The target was a bacterial ferredoxin:thioredoxin reductase, an iron-sulfur enzyme that passes electrons from ferredoxin to thioredoxin. Its binding site combined a helical face, bearing nonpolar and polar side chains, with neighboring loops.

Target sequence: MAASDNPGLRRRPREQALAQVTRMAEAYVARGPYVFYPDEVRVRNILKGLAKNKEKHGLAYCPCQSEEEVLACGRRWVCPCTPHGEDIARQGYCDCALFASEEFVREYREKKR

The starting design was a helical minibinder of 68 residues: GSEDEEEEIEELRTEMYFWMNMILNNKKASPEEKEEVERLFDRLRELGLEELREAFEELMKIVDRILS

Folding the sequences together gives this model.
């Protein structure tokens, strides 16, 4: 890890992409009604995957889809992906496990212990 | 310098793509709003910084209404 937070030193492209996708996901959560999926490790890994795809392909494509599917279907898989709202309504979280409903998180935390 | 402006443009485009895709995938957005967002999506790379800032302000009005 050689990244520096010195204001005069430019971040590496991957670190910049991660900061951006994280900020955007946080802004979405801040406005409601969705929250982050309750497993922080999964959220962090999904954000890293979004950053990788943003750097490689120019847009924050869902990391759980194959490269062929992403390239074939375009905007369907740009975060937040087309099915995320219906998936959250149906099961409490989107299939990539980035966003969830507050109810799902509450139940998840109660069941986990 | 000019690299600072280019960086701001790229950051703004990235954020706008996120919100445009949110709008396109949200049932509360009207067909007319989705069509407007589709047109913006197609021309976003052609916009300079000031045009992007103006488009972003308009885009966020839709976002805030949908998520209010």
């Amino acid at each position: 890890m050689a990244a520096s937070d010195n204001p005069g030193l430019r971040r590496r492209p991957r670190e910049q992409a991660l900061a951006q996708v994280t900020r955007m996901a946080e802004a979405y959560v801040a406005r409601g009604p969705y929250v982050f999926y309750p497993d922080e490790v999964r959220v962090r890994n999904i954000l890293k995957g979004l950053a990788k795809n943003k750097e490689k392909h120019g847009l924050a494509y869902c990391p759980c889809q194959s490269e062929e599917e992403v390239l074939a279907c375009g905007r369907r898989w740009v975060c937040p992906c087309t099915p995320h709202g219906e998936d959250i309504a149906r099961q409490g979280y989107c299939d990539c496990a980035l966003f969830a409903s507050e109810e799902f998180v509450r139940e998840y935390r109660e069941k986990k212990r | 310098g000019s690299e600072d402006e280019e960086e701001e443009i790229e950051e703004l485009r990235t954020e706008m793509y996120f919100w445009m895709n949110m709008i396109l995938n949200n049932k509360k957005a009207s067909p007319e709003e989705k069509e407007e967002v589709e047109r913006l999506f197609d021309r976003l790379r052609e916009l300079g910084l000031e045009e992007l800032r103006e488009a972003f302000e308009e885009l966020m009005k839709i976002v805030d209404r949908i998520l209010s």

All structures and effects on binding described here were computed, not measured.

The target's helical face included Q16, Q20, R23, M24, A27, Y28 and R31, with K54 on another helix, while its loops supplied R10, L59, R75, V78 through T82, and F99. The binder laid its first helix across this site, and its second and third helices reached the target's R75 and R31, respectively. Each mutant was made from the running best, initially the starting design, and compared with it.

The first mutant combined E7→D and N25→Q in the binder's first helix. E7 had formed a salt bridge with target R10 and a hydrogen bond with Q16, while N25 had hydrogen-bonded to target T82 and the backbone of P80. Predicted affinity was about the same, so neither change was kept. The shorter D7 had no steady partner, and Q25 rested against T82 without hydrogen bonding. These polar links were apparently dispensable at this stage.

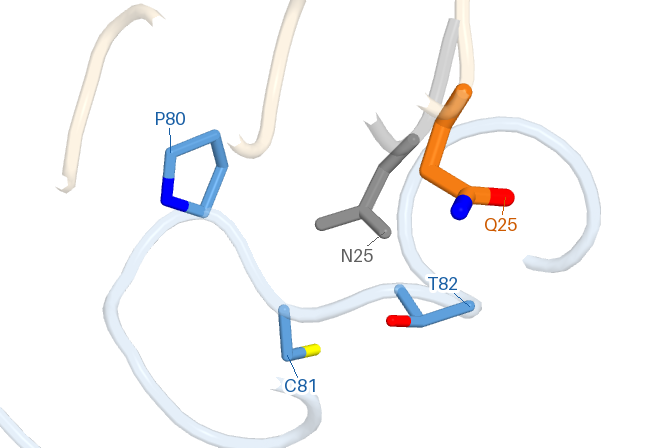
N25→Q is shown near target P80, C81 and T82, with the old side chain in gray, the new one in orange and target residues in blue. Dashes in these pictures mark polar contacts in a single prediction; only those that persist from model to model count as bonds in the text.

Y17→I and F18→I replaced neighboring aromatics in the first helix. Y17 had leaned on target L59, and F18 had nestled among target M24, Y28, C79 and P80. The mutant performed about level with the running best in silico and was set aside. I17 only grazed target L59 and V78, but I18 retained M24, Y28 and P80, suggesting that a branched hydrocarbon could cover much of this nonpolar patch.

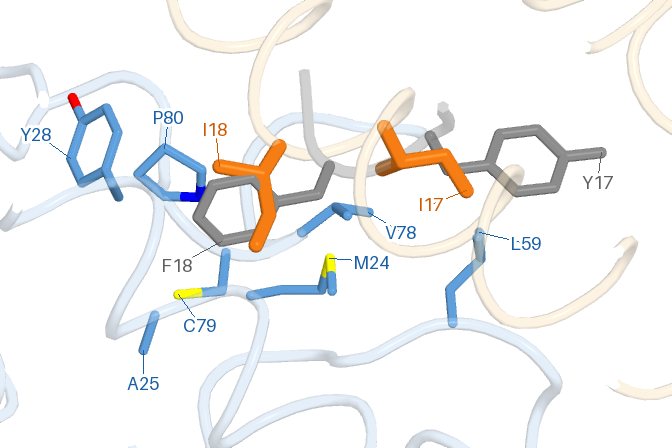
Y17→I and F18→I are shown with target M24, Y28, L59, C79 and P80.

Next came E15→Y, at a position lying against target M24, together with Y17→L, beside target L59. Predicted affinity hardly moved, and the running best stood. Y15 still met M24, while L17 made only glancing contact with L59. Having weakened twice without an evident penalty, the L59 contact seemed peripheral.

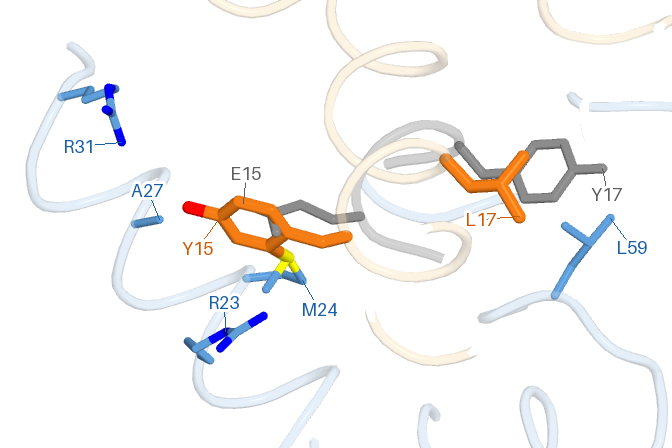
E15→Y and Y17→L are shown with target R23, M24, A27 and L59.

E7→Q removed the charge that had paired with target R10, and W19→N removed a large ring that had rested on target A27 and Y28. This mutant underperformed in silico and was dropped. It could not be placed reliably on the target, so its contacts were unknown. Since E7's links had been lost earlier at little cost, the small, polar N19 was the likelier cause.

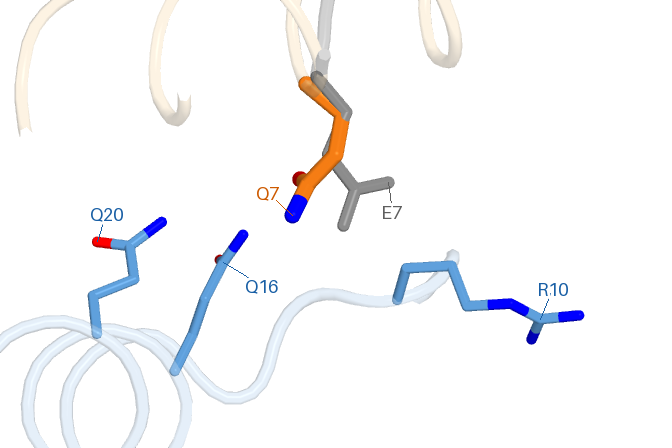
E7→Q is shown near target R10, Q16 and Q20.

Another mutant carried T14→R and N25→H. T14 had sat among target Q20, M24 and K54, and N25 had bonded to the target loop at P80 and T82. Predicted affinity fell, and both changes were discarded. No dependable binding arrangement emerged. A long, positive arginine might have been crowded or repelled by target K54, although the histidine could also have contributed.

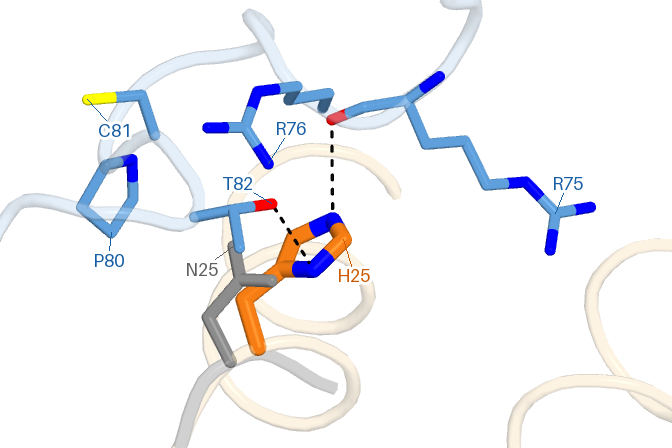
N25→H is shown beside target R75, P80, C81 and T82.

W19→D and N21→E put acids on the binder's first helix. W19 had covered target A27 and Y28, and N21 had hydrogen-bonded to the backbone of target R75 and V78. The running best outperformed this mutant in silico and stayed in place. The mutant's position on the target was uncertain. Aspartate probably suited the nonpolar patch poorly, and glutamate, unlike asparagine, cannot donate a side-chain hydrogen bond to a backbone carbonyl.

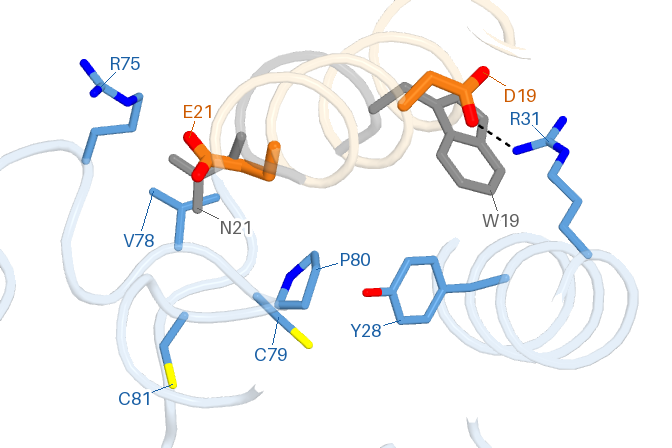
W19→D and N21→E are shown with target Y28, R31, R75, V78 and P80.

G1→S and E6→R altered the binder's N-terminus and the start of its first helix, where neither residue had a steady target contact. Predicted affinity was higher, and this mutant became the running best. The new residues made no steady contact either, and elsewhere binder E10 lost its salt bridge to target K54 and binder N25 its hydrogen bond to T82. The contacts did not explain the gain.

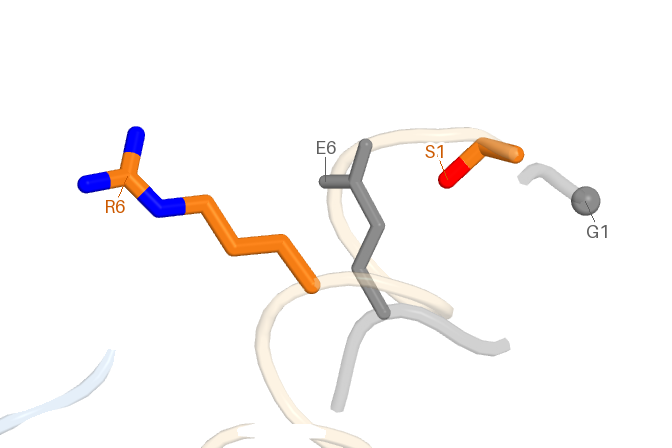
G1→S and E6→R are shown, with no target residue close enough to be drawn.

E11→R reversed a first-helix charge that had engaged target Q16 and Q20, while E38→D shortened a second-helix residue that had formed a salt bridge with target R75. The mutant underperformed in silico and was not retained. Its binding geometry was unresolved. An arginine might have been unwelcome near target R23, or the aspartate too short to reach R75.

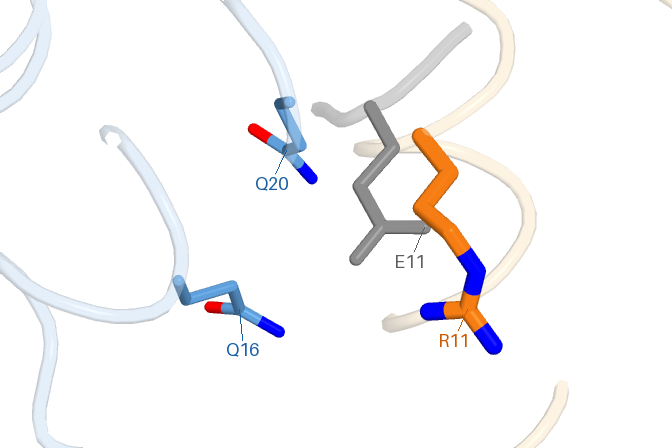
E11→R is shown near target Q16 and Q20.

F18→H and E38→H placed histidines where the binder had met the target's M24, Y28, C79 and P80 patch and its R75, respectively. Predicted affinity dropped sharply, leaving the running best as it was. There was no trustworthy complex to inspect. A polar ring in a nonpolar hollow and the loss of an acid beside arginine were both plausible causes.

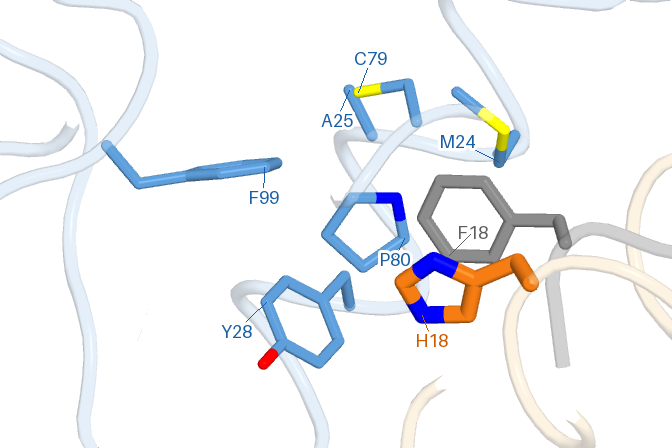
F18→H is shown among target M24, Y28, C79, P80 and F99.

The next mutant paired F41→E, in the second helix, with L47→M, in a binder loop. F41 had lain against target R75, whereas L47 had no steady target contact. It outperformed the running best by a wide margin in silico, and both changes were carried forward. E41 stayed against R75 and added a salt bridge, and binder N21 and L24 also closed in on that arginine. M47 remained away from the target. Charge pairing with R75 was the likely benefit, though F41→E was never tested alone.

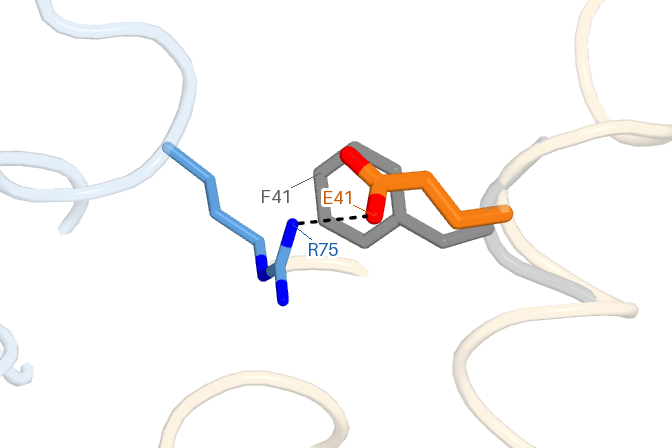
F41→E is shown beside target R75.

D4→E and V37→A changed residues in the first and second helices that had no steady partners on the target. Predicted affinity was lower, and the pair was rejected. Neither replacement gained a steady contact, so the interface offered no explanation. The smaller alanine might have loosened the binder's own packing.

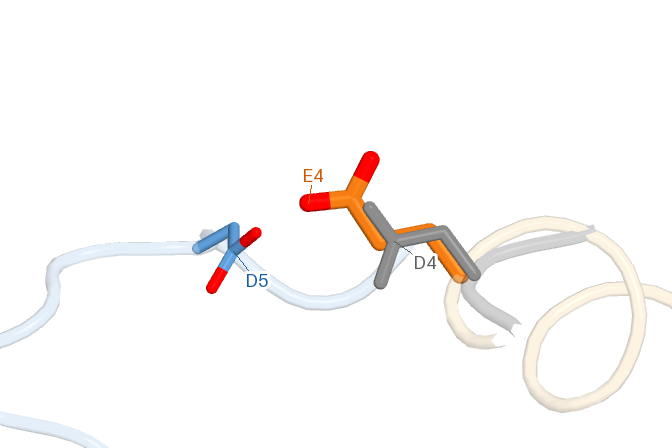
D4→E is shown near target D5.

E15→D shortened the side chain against target M24, and E41→G removed the one paired with target R75. This mutant underperformed badly in silico and was abandoned. No convincing docked arrangement was found. Glycine could not make the salt bridge, and both replacements favor helices less than glutamate does, so contact and fold might have suffered together.

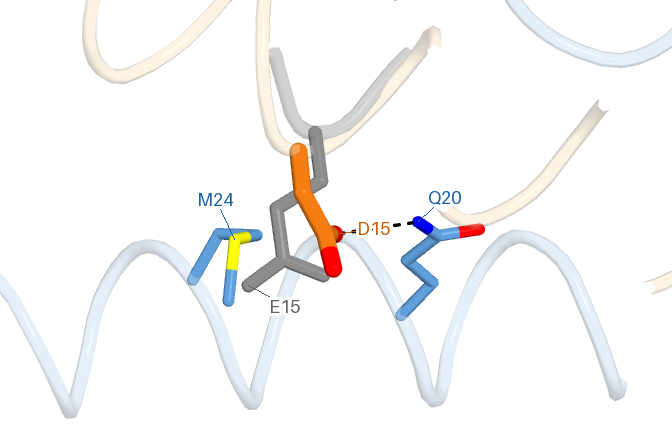
E15→D is shown near target Q20 and M24.

F18→L and W19→F reduced the side chains that had covered target M24, A27, Y28, C79 and P80. Predicted affinity was much lower, and the running best was retained. The mutant's placement was too uncertain to assign contacts. Both replacements were hydrophobic, which suggested that size and shape mattered too. The earlier tolerance of I18 pointed tentatively toward the loss of tryptophan.

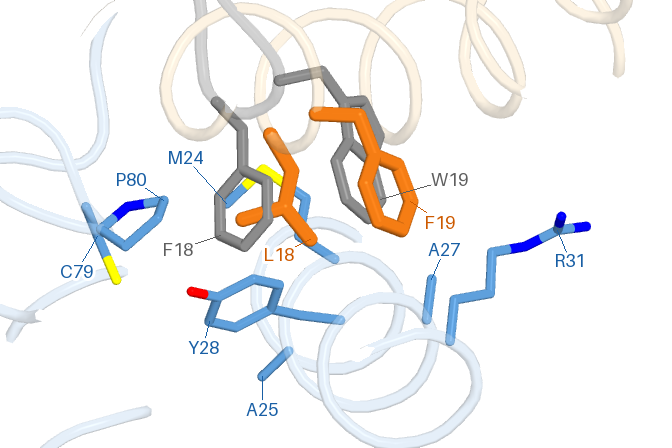
F18→L and W19→F are shown with target M24, A27, Y28, R31 and P80.

E15→F and N25→D were then made in the first helix, where E15 had touched target M24 and N25 had touched target T82. The mutant outperformed the running best in silico and took its place. F15 spread across target R23 and M24, while D25 formed a salt bridge with target R75 and a hydrogen bond with T82. Elsewhere, binder E11 paired with target R23 and binder F18 reached target F99, while binder T14 traded contact with Q20 and M24 for a hydrogen bond to K54. Either change could have helped, but the neutral result with Y15 suggested that a ring at position 15 might not suffice.

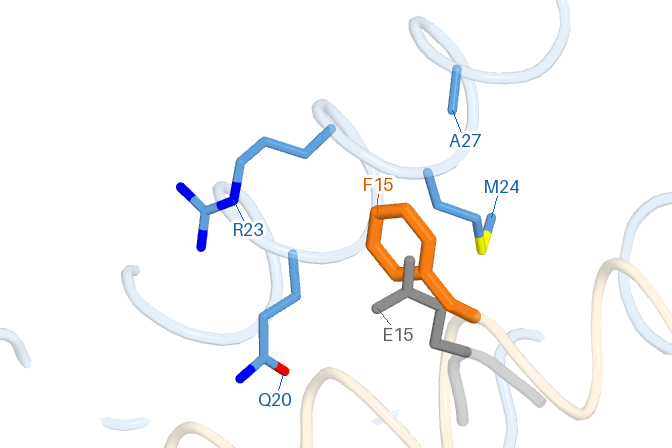
E15→F is shown with target Q20, R23, M24 and A27.

W19→F was next combined with K61→R in the third helix. W19 by now spanned target A27, Y28 and R31, while K61 had no steady target contact. Predicted affinity fell steeply, and neither change was adopted. F19 held A27 and Y28 but missed R31, and R61 found no partner. Binder D25 lost its salt bridge to target R75, although binder E41 formed one, which the running best no longer steadily made. The smaller ring probably covered the target helix less well.

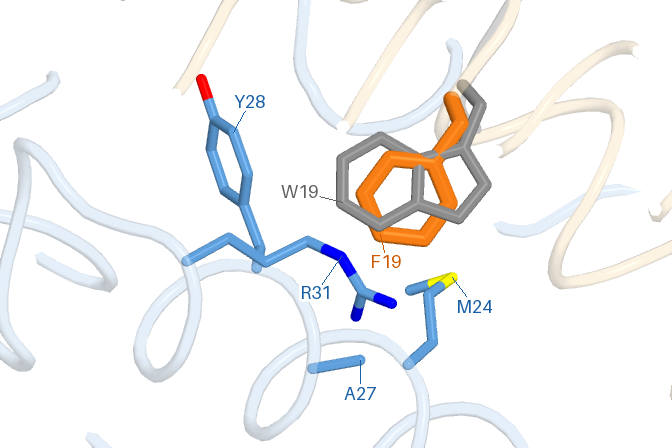
W19→F is shown against target M24, A27, Y28 and R31.

Another mutant paired W19→F, again facing target A27, Y28 and R31, with N26→H, at a binder loop position lacking steady target contact. It underperformed in silico and was set aside. F19 again fell short of R31, and H26 made no steady contact. Binder T14 and M22 gained contacts with target M24 and P80, respectively, without rescuing it. The recurring loss with different accompanying changes strengthened the inference that tryptophan's broad ring mattered.

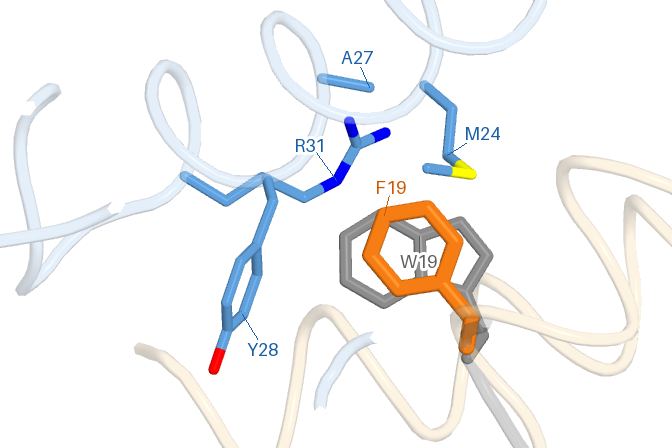
W19→F is shown with target M24, A27, Y28 and R31 nearby.

F18→I and D25→K altered the ring seated among target M24, Y28, C79, P80 and F99 and the acid bonded to target R75 and T82. Predicted affinity was far below that of the running best, which was kept. The mutant had no well-defined placement. Because I18 had been tolerated in an earlier background, suspicion fell mainly on the positive lysine beside R75.

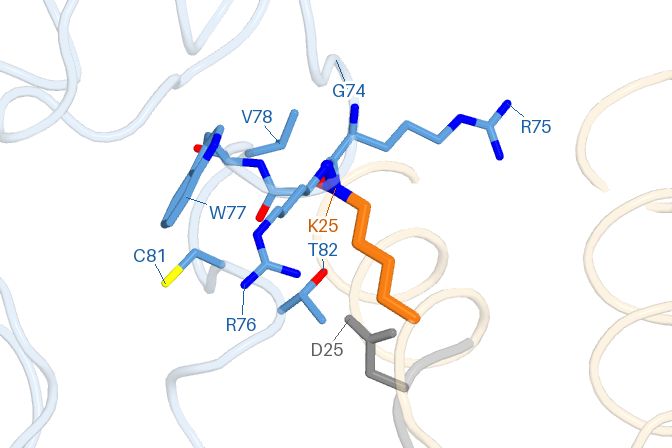
D25→K is shown near target R75, V78, C81 and T82.

E11→Y and F18→W introduced larger rings into the first helix. E11 had touched target Q20 and paired with R23, and F18 had occupied the hollow around target M24, Y28 and P80. The mutant underperformed heavily in silico and was discarded. Its contacts could not be established with confidence. Tyrosine would have given up the salt bridge, and tryptophan might have overfilled the hollow.

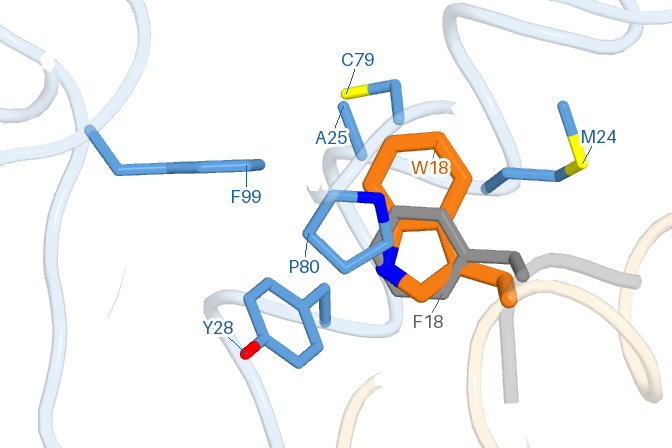
F18→W is shown among target M24, Y28, C79, P80 and F99.

E7→T and D25→H replaced acids at opposite ends of the first helix's binding face, E7 against target Q16 and D25 against target R75 and T82. Predicted affinity was much lower, so the running best remained. T7 scarcely reached Q16. H25 kept the hydrogen bond to T82 but lost the salt bridge to R75, and binder F18 lost touch with target F99. Binder E41 paired with R75 instead, evidently without compensating. Losing the acid at position 25 was the likelier cause, given the earlier tolerance at position 7.

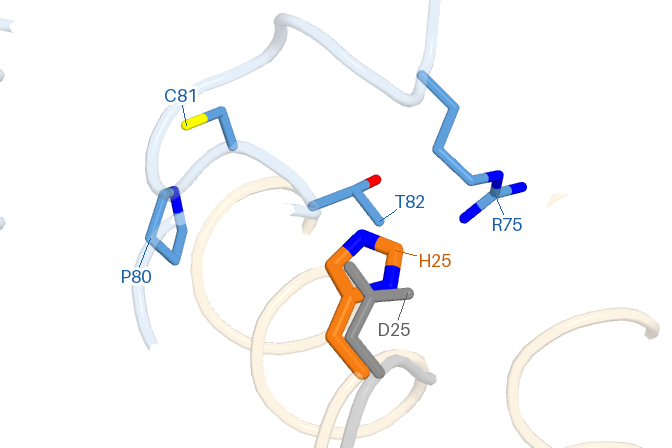
D25→H is shown beside target R75, P80, C81 and T82.

The best design overall carried G1→S, E6→R, E15→F, N25→D, F41→E and L47→M. It far outperformed the starting design in silico, and its interface was predicted with confidence.

Final sequence: SSEDEREEIEELRTFMYFWMNMILDNKKASPEEKEEVERLEDRLREMGLEELREAFEELMKIVDRILS

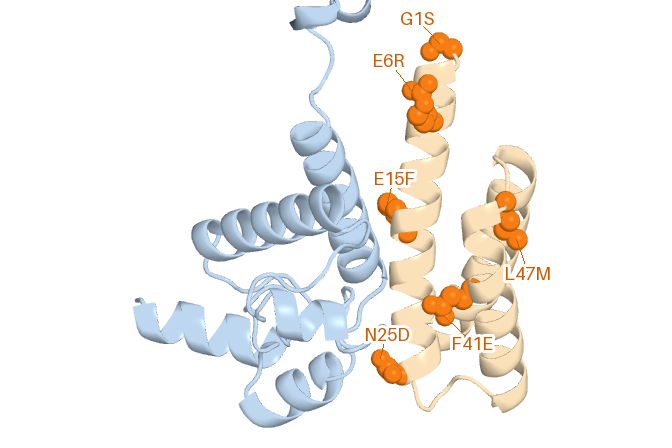
The whole final complex is shown with the target in pale blue, the binder in pale orange and the side chains that differ from the start as orange spheres.

The predictions favored a first helix with a hydrophobic center and acidic flanks. Binder W19 covered target A27, Y28 and R31, and every mutant that replaced it lost predicted affinity. Binder F18 filled the hollow around target M24, Y28, C79, P80 and F99, with F15 and M22 extending the nonpolar surface. Isoleucine at position 18 was tolerated once, whereas mutants with histidine, leucine or tryptophan there fared poorly.

Around that center, the predictions favored acids facing the target's arginines: binder D25 at R75, E11 at R23, E3 at R10 and D64 at R31. Binder N21 supplied hydrogen bonds to the target loop's backbone. Glutamate at binder position 41 accompanied the largest gain, although it made no steady contact in the final complex, and positions 7 and 17 appeared more forgiving. Since the changes came in pairs, these preferences remained inferences. The predictions argued against shrinking W19, putting polar groups into the hydrophobic center, removing the acids near target R75, or placing positive side chains opposite the target's own.